The target is a DinB-like domain-containing protein from Bacteroidota, and the binder is a nanobody. Everything said here about structure or binding comes from computational prediction; none of it has been measured.

Target sequence: MNDVALANQPTKELFIKMVVDAWNASTNQVTKLFDELSDEQIMAEAAPGRNTGIYLLGHLTAVTDRMLPLLGLGERSYAQLDKPFLATPDKSGQEIPSVQELKQYWKEANAKLSAAIATVSPDEWLAKHTSVSAEDFAKEPHRNKLNVLMNRTNHQSTHYGQLIYLKPKN
Starting nanobody, numbered sequentially from its first residue: QVQLVESGGGLVQPGGSLRLSCVASGFTSGEIVMNWFRQAPGKEREFVAGVLTEANLTYYADSVKGRFTVSRDDAKNTVYLQMNSLKPEDTGVYYCKRIYLDGGRSLWGQGTQVTVSS

Modelled complex:
């Protein structure tokens, strides 16, 4: 048994709660905003020449869906979103789902992720994520599953800040 | 620690071909998206082509479709950009970008110059 196994368990649980709560708060903000926006507003550019709301909705859905295999919690449900929303920029001529379909995918991906992350123990949160090798994790021990959730929270909140400009001040 | 190094640029006549390489060195596992961008002087950096490595899905900007091809050699940690039927508007510094799907920071190479001129 190494010295890491002696870490204070209540402190681990506190930090994990802080990260999970931040993810949930960010997700709730995004969900509320998309529920408030009309389809017309979602189809608009967040600012002139920038991404549309529908691109960002598909993008955040694809990212959320990809966390399941990264966290070792399941398989992709929406891998078809990767080409139009991860691999290609907005307005690249890709076939994309409707706003209504993407809203449904967003809700389902988040429901699946929420249920799955509720089962994760503190020790599993601090284990390496599935796309980093054991050798690299030994050198970079911060690349655990909790770090994935932190990074995705930051990423999602950045896009939330872009999305709020779809809502007119009036 | 982790570095991306582009090579293969140069001066070529219109209609010519070049093959760019992007090699990851000092590497860390977990790469997911490798993109090529280019920048002409005084202009913004623009997307050219890329690959989502997990799905082996390639994609291209409209301006290069049919002329450019992305490929890779995972054993050498290398992504390639084959550029055929080059035009003067393809002139610029070509950068590769590595995006980690664990949400970590992206990495840029230092770039390689491509000049298409008669």
């Amino acid at each position: 048994m190494n010295d890491v196994a002696l870490a204070n368990q209540p402190t681990k649980e506190l930090f994990i709660k802080m990260v999970v709560d931040a993810w949930n708060a960010s997700t709730n903000q995004v969900t509320k905003l998309f529920d408030e926006l009309s389809d017309e507003q979602i189809m608009a550019e967040a600012a002139p020449g920038r991404n549309t709301g529908i691109y960002l909705l598909g993008h955040l859905t694809a990212v959320t869906d990809r966390m399941l295999p990264l966290l070792g919690l399941g398989e992709r449900s929406y891998a078809q979103l990767d080409k139009p929303f991860l691999a290609t920029p907005d307005k690249s001529g890709q076939e994309i789902p409707s706003v209504q379909e993407l809203k449904q995918y967003w809700k389902e991906a988040n429901a699946k992720l929420s249920a799955a992350i509720a089962t994760v123990s503190p020790d599993e949160w601090l284990a390496k994520h599935t796309s980093v090798s054991a050798e690299d994790f030994a050198k970079e021990p911060h690349r655990n599953k909790l770090n994935v959730l932190m990074n995705r929270t930051n990423h999602q909140s950045t896009h939330y800040g872009q999305l709020i400009y779809l809502k007119p001040k009036n | 620690q982790v570095q991306l190094v582009e090579s293969g640029g140069g001066l070529v006549q219109p209609g010519g071909s070049l093959r760019l390489s992007c090699v990851a060195s000092g590497f860390t596992s977990g790469e997911i998206v490798m993109n090529w961008f280019r920048q002409a002087p005084g202009k913004e950096r623009e997307f050219v082509a890329g690959v989502l490595t997990e799905a082996n899905l390639t994609y291209y900007a409209d301006s290069v479709k049919g002329r450019f091809t992305v490929s890779r050699d995972d054993a050498k940690n290398t992504v390639y950009l084959q550029m055929n039927s080059l035009k003067p508007e393809d002139t610029g510094v070509y950068y590769c970008k590595r995006i980690y799907l664990d949400g970590g920071r992206s990495l840029w190479g230092q770039g390689t110059q491509v000049t298409v001129s008669s």

The first candidate carries S29Y/L101Y/D102N. Compared with the starting nanobody, which is the first running best, it is predicted to reduce affinity for the target by a wide margin. In the starting model, Ser29 in CDR1 hydrogen-bonds to the target's Ser133 and Asp136, and its backbone reaches Asp136 and Arg143. In CDR3, Leu101 lies against Arg66, while Asp102 forms a salt bridge with Arg143 and a hydrogen bond to His129. With the three edits in place, the model no longer settles on a reliable placement, so no new contacts can be read. Nor can the loss be assigned to any one edit. The starting nanobody stays the running best.

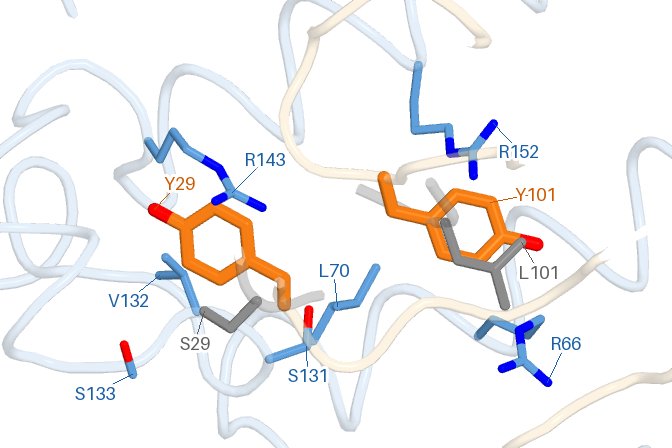
Close-up of S29Y and L101Y laid onto the earlier design's pose, with old side chains gray, new ones orange and target residues, including Arg66, Ser133, Arg143 and Arg152, blue. Here and below, any dashes link polar atoms that lie close in one sampled model; the discussion ignores those that don't recur across predictions.

The next candidate tests S29Y alone. Swapping in this edit is predicted to leave the binder a much weaker binder of the target. Ser29 is the same small hydroxyl-bearing residue with the same partners, Ser133, Asp136 and Arg143, and again the model gives no dependable placement once it is replaced. This single edit is therefore enough for a large predicted loss. A likely reason is size: tyrosine brings a bulky ring to a spot served by a very small side chain. The edit is not kept.

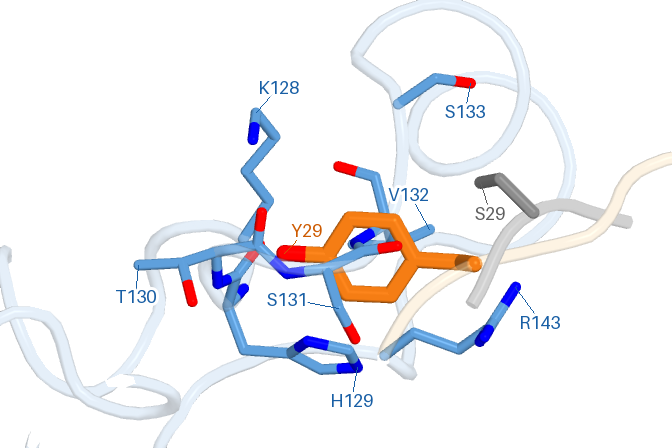
Close-up of S29Y laid onto the earlier design's pose, with the target's Ser131, Ser133 and Arg143 among the residues drawn.

L101M comes next, on the unchanged starting nanobody. The predicted binding call for it against the target is a loss, and a large one. Leu101 rests on the target's Arg66 and its backbone hydrogen-bonds to Arg152; the methionine version has no trustworthy placement. Both side chains are nonpolar and similar in size, so the contacts do not explain so large a drop. The running best is unchanged.

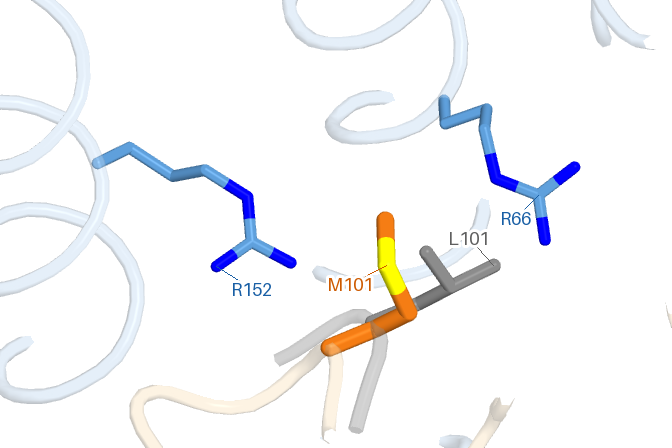
Close-up of L101M, with the target's Arg66 and Arg152 drawn.

L52F/L57I/L101I, compared with the running best, is predicted to reduce affinity for the target, again severely. In CDR2, Leu52 packs against the target's Asp82 and Leu57 against Lys83, while Leu101 covers Arg66 from CDR3. None of the replacements can be placed with confidence. All three edits keep a nonpolar side chain and change only its shape or size, and the candidate cannot show which of them does the harm. It is set aside.

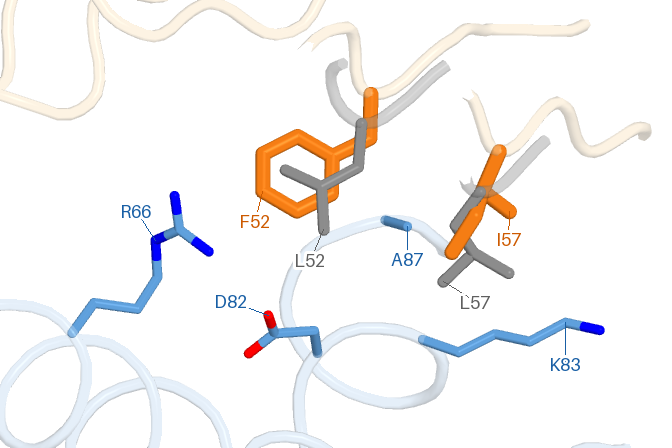
Close-up of L52F and L57I, with the target's Arg66, Asp82, Lys83 and Ala87 drawn.

The following candidate is I32R, in CDR1. Swapping it in is predicted to leave the binder a weaker binder of the target. Ile32 makes no lasting contact with the target, and neither does Arg32. The one recorded change is at a neighbor, where Thr28 loses its hydrogen bond to the target's Glu140. Perhaps the added positive charge costs something because it finds no acidic partner on the target. The starting nanobody is retained.

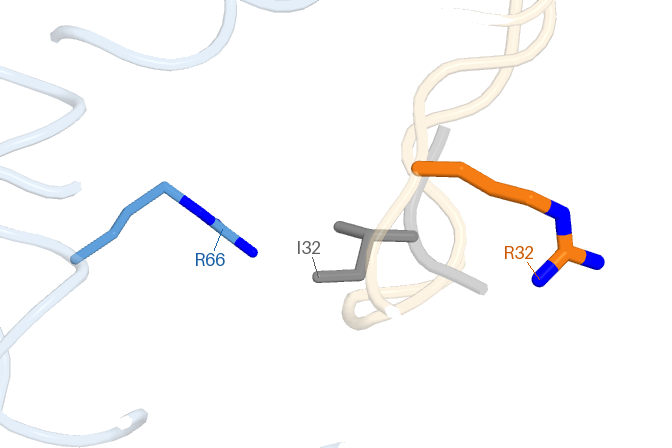
Close-up of I32R, with the target's Arg66 drawn.

F27M changes another CDR1 residue. The predicted binding call for this edit against the target is a loss. Phe27 only grazes the target's Asp136, and Met27 has no steady contact at all; Thr28 also loses its hydrogen bond to Glu140. Methionine lacks the flat aromatic ring of phenylalanine, which may be why the edge of the interface loosens. The edit is not carried forward.

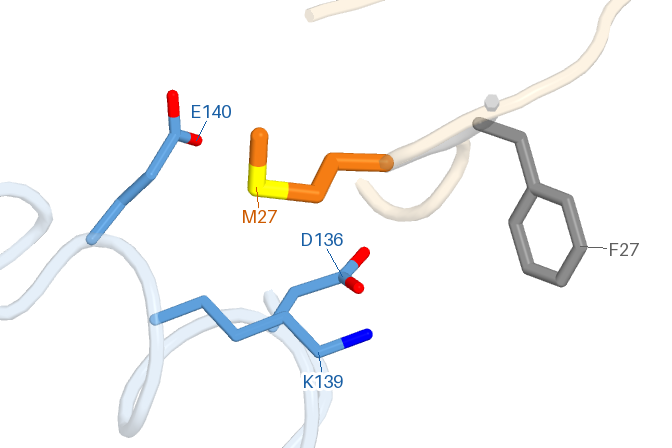
Close-up of F27M, with the target's Asp136, Lys139 and Glu140 drawn.

E54D/D102V/G103F spans CDR2 and CDR3. Compared with the running best, it is predicted to enhance affinity for the target. Asp54 keeps the salt bridge to Arg66 that Glu54 made. Val102 gives up Asp102's links to His129 and Arg143 and instead packs on Leu70 and Val148, while Phe103 packs on Asn151, which Gly103 only brushed. Nearby, Glu31 now pairs with Arg152 and Tyr100 hydrogen-bonds to Arg143, though Thr28 and Ser29 each lose a hydrogen bond. The nonpolar match between valine and the target's Leu70 and Val148 probably helps, but the edits came together and none can take sole credit. This candidate becomes the running best, and all three edits are carried forward.

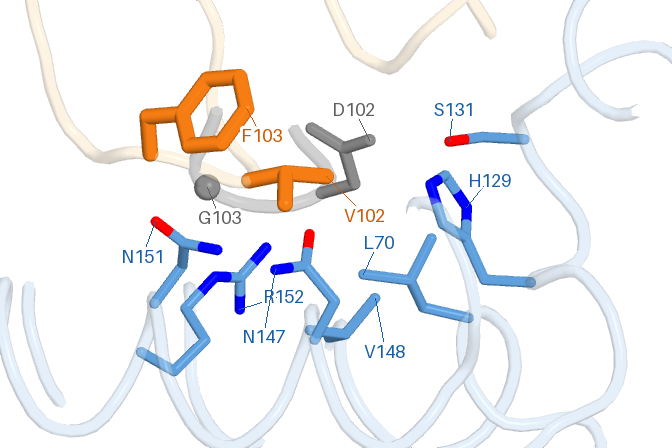
Close-up of D102V and G103F, with the target's Leu70, His129, Val148 and Asn151 among the residues drawn.

S29L is tried on this new running best. Swapping it in is predicted to leave the binder a much weaker binder of the target. Ser29 here hydrogen-bonds to the backbone of the target's Ser133 and to Asp136, and its own backbone reaches Asp136 and Arg143. Leu29 holds none of these contacts, and Gly30 loses its backbone pairing with Ser131. Leucine is larger than serine and cannot hydrogen-bond through its side chain, which plausibly suits this polar patch badly. The running best keeps Ser29.

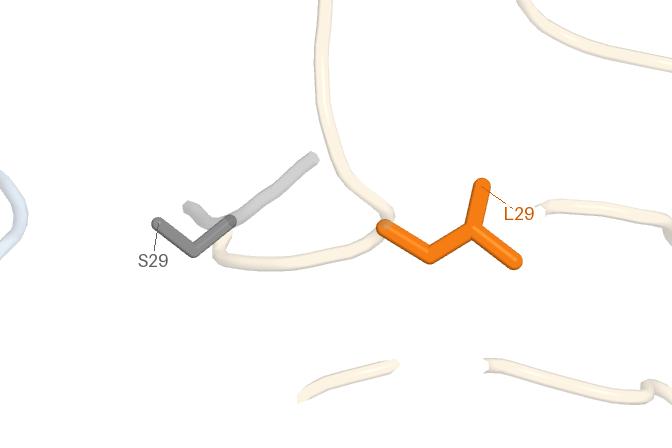
Close-up of S29L with the old binder laid onto the new pose; no target residue lies close enough to be drawn.

G30D/V33I/D54I follows. The predicted binding call for it against the target is a large loss. Asp30 makes no steady contact, and the backbone pairing of Gly30 with Ser131 is gone. Ile33 packs on Leu86, where Val33 had only a light touch. Ile54 merely skims Arg66, having no charge with which to keep Asp54's salt bridge. That missing charge is a reasonable suspect, but the trio does not isolate it. None of the edits is kept.

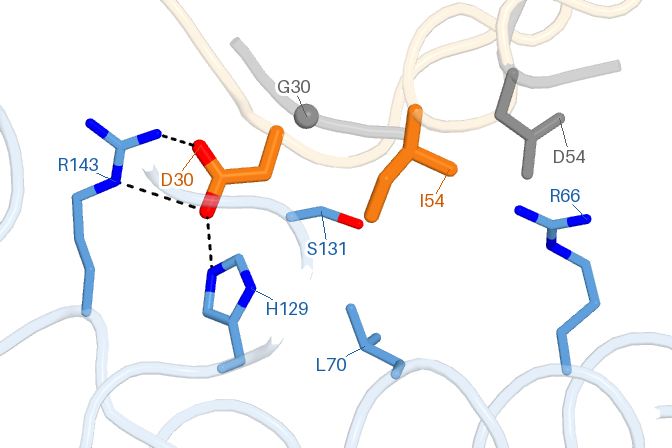
Close-up of G30D and D54I, with the target's Arg66, Ser131 and Arg143 among the residues drawn.

M34V, compared with the running best, is predicted to preserve affinity for the target. Neither Met34 nor Val34 touches the target steadily. Around them, contacts are traded: Leu57 gains packing on Asp82 and Lys83, while Tyr100 loses its hydrogen bond to Arg143 and Phe103 its packing on Asn151. A swap of one nonpolar residue for another, away from direct contact, fits a neutral result. With no predicted gain, Met34 stays.

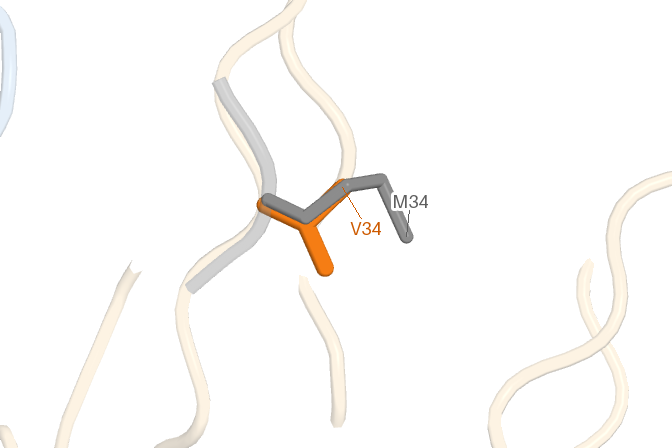
Close-up of M34V, where no target residue lies close enough to be drawn.

L101V returns to CDR3. Swapping it in is predicted to leave the binder an equally good binder of the target. In the current running best, Leu101 packs on the target's Leu86. Val101 does the same and adds a backbone hydrogen bond to Arg152, while Glu31 loses its salt bridge with that arginine. Valine is smaller but still nonpolar, which may be all that Leu86 requires. Leu101 is retained.

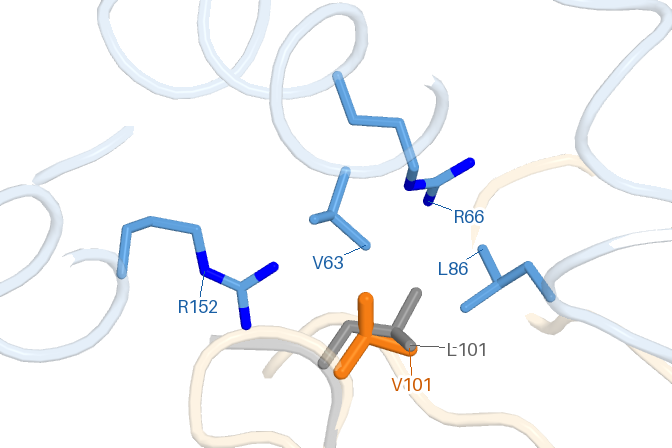
Close-up of L101V, with the target's Val63, Arg66, Leu86 and Arg152 drawn.

S29F/D54E/Y100I comes next. The predicted binding call for it against the target is a large loss. The running best uses Ser29 for hydrogen bonds to Ser133 and Asp136, Asp54 for a salt bridge with Arg66, and Tyr100 for a hydrogen bond to Arg143. No reliable placement emerges for the edited binder. Glu54 keeps the negative charge, whereas Phe29 and Ile100 both replace a hydroxyl-bearing side chain with a purely nonpolar one. Which edit matters most remains open, and the candidate is dropped.

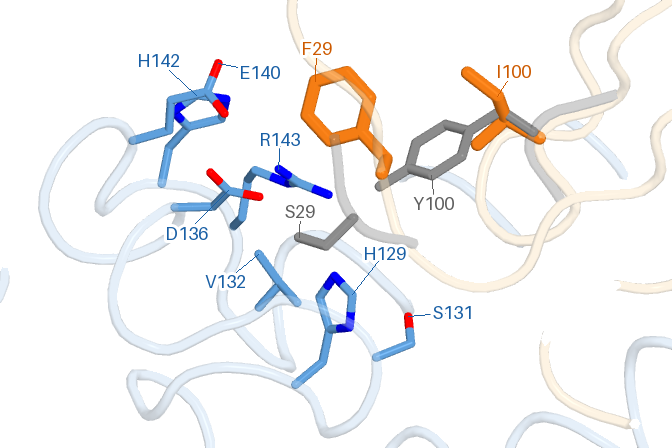
Close-up of S29F and Y100I laid onto the earlier design's pose, with the target's Ser131, Asp136 and Arg143 among the residues drawn.

S29D/E31D/G104P, compared with the running best, is predicted to enhance affinity for the target. Asp29 exchanges serine's hydrogen bonds for a salt bridge with Arg143. Asp31 keeps Glu31's salt bridge with Arg66 and gains a hydrogen bond to Ser131, but gives up Arg152 and Leu70. Pro104 packs on Arg152 and His155, where Gly104 barely met His155. Phe27 now packs on Arg143 as well. A small, negatively charged side chain facing an arginine is a likely contributor, though the three edits are not separated. All three are carried forward in a new running best.

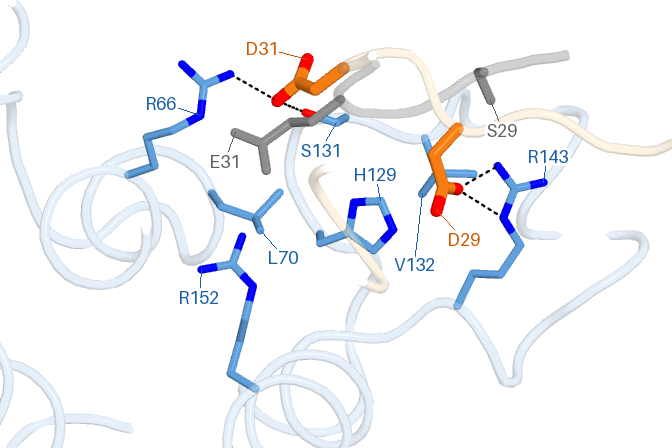
Close-up of S29D and E31D, with the target's Arg66, Ser131, Arg143 and Arg152 among the residues drawn.

F27L/D29L/V102Q is built on that design. Swapping it in is predicted to leave the binder a weaker binder of the target. Leu27 and Leu29 both lose their hold on Arg143, and Gln102 leaves Leu70 and His129 to pack on Asn151. The whole binder shifts, and Pro104 comes away from Arg152 and His155. Uncharged leucine cannot replace Asp29's salt bridge, which may account for part of the loss, but the edits act together. The running best stands.

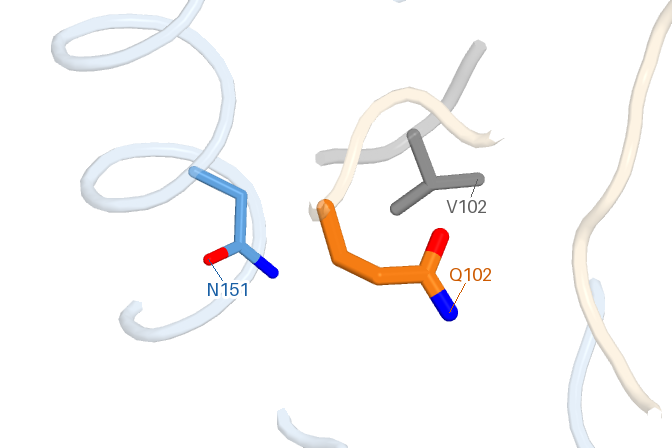
Close-up of V102Q with the old binder laid onto the new pose and the target's Asn151 drawn.

P104F is a single CDR3 edit. The predicted binding call for it against the target is no change. Pro104 packs on Arg152 and His155; Phe104 covers both and also reaches Val63 and Leu86. Meanwhile Phe27 loses its packing on Arg143. The wider nonpolar contact may simply be offset by that loss. Proline is kept.

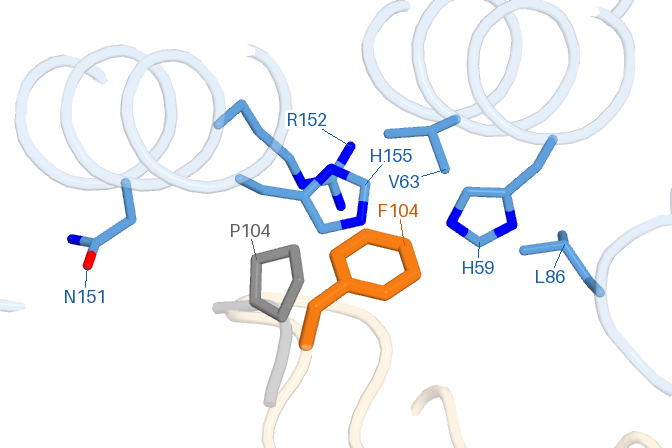
Close-up of P104F, with the target's Val63, Leu86, Arg152 and His155 among the residues drawn.

D31E changes CDR1 residue 31 from aspartate back to glutamate. Compared with the running best, it is predicted to enhance affinity for the target. Glu31 keeps both the salt bridge with Arg66 and the hydrogen bond to Ser131, and adds packing on Ser131. Glutamate has the same charge on a slightly longer side chain, which may let it do both jobs more fully. The edit is carried forward.

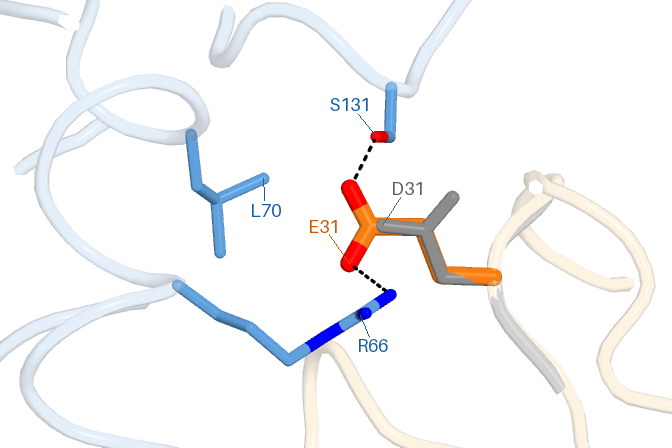
Close-up of D31E, with the target's Arg66, Leu70 and Ser131 drawn.

This last candidate is the overall best, and it is predicted to bind far better than the starting nanobody. It differs from the start by S29D/E54D/D102V/G103F/G104P, with residue 31 again the original glutamate.

Final nanobody: QVQLVESGGGLVQPGGSLRLSCVASGFTDGEIVMNWFRQAPGKEREFVAGVLTDANLTYYADSVKGRFTVSRDDAKNTVYLQMNSLKPEDTGVYYCKRIYLVFPRSLWGQGTQVTVSS

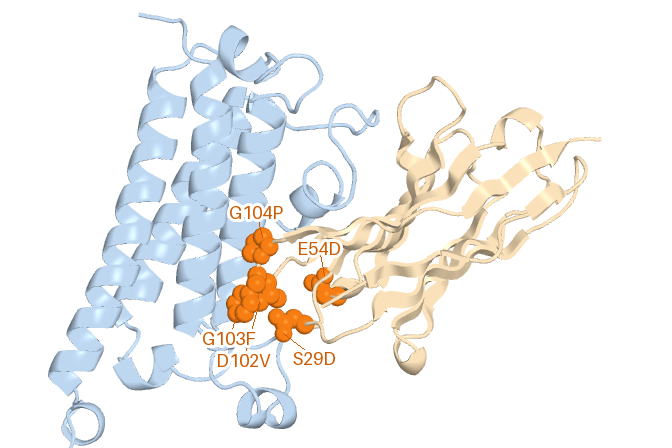
The whole final complex, with the target pale blue, the binder pale orange and the side chains that differ from the start shown as orange spheres.

What this target wants, as far as the predictions go, is acidic side chains facing its arginines and nonpolar ones around them. At position 29, they favor something small and polar, best of all aspartate opposite Arg143; tyrosine and leucine each cost a great deal alone, and phenylalanine appeared only in a losing group. Position 31 favors an acid for Arg66 and Ser131, with glutamate ahead of aspartate in the final setting. Position 54 also favors an acid for Arg66, but aspartate and glutamate were never compared in isolation, and isoleucine failed only in company.

In CDR3, the predictions favor nonpolar contact: Val102 against Leu70 and His129, Phe103 against Asn147, Val148 and Asn151, and Pro104 against Asn151, Arg152 and His155. Phenylalanine serves equally well at 104. Position 101 accepts leucine or valine against Leu86, while methionine was costly in the starting design, for reasons the contacts leave unclear. At position 27, the aromatic ring of phenylalanine is worth keeping beside Arg143.

The things to avoid are bulky or greasy residues at 29, loss of the acid at 54, and arginine at 32. Position 34, away from direct contact, tolerates valine but offers no predicted gain.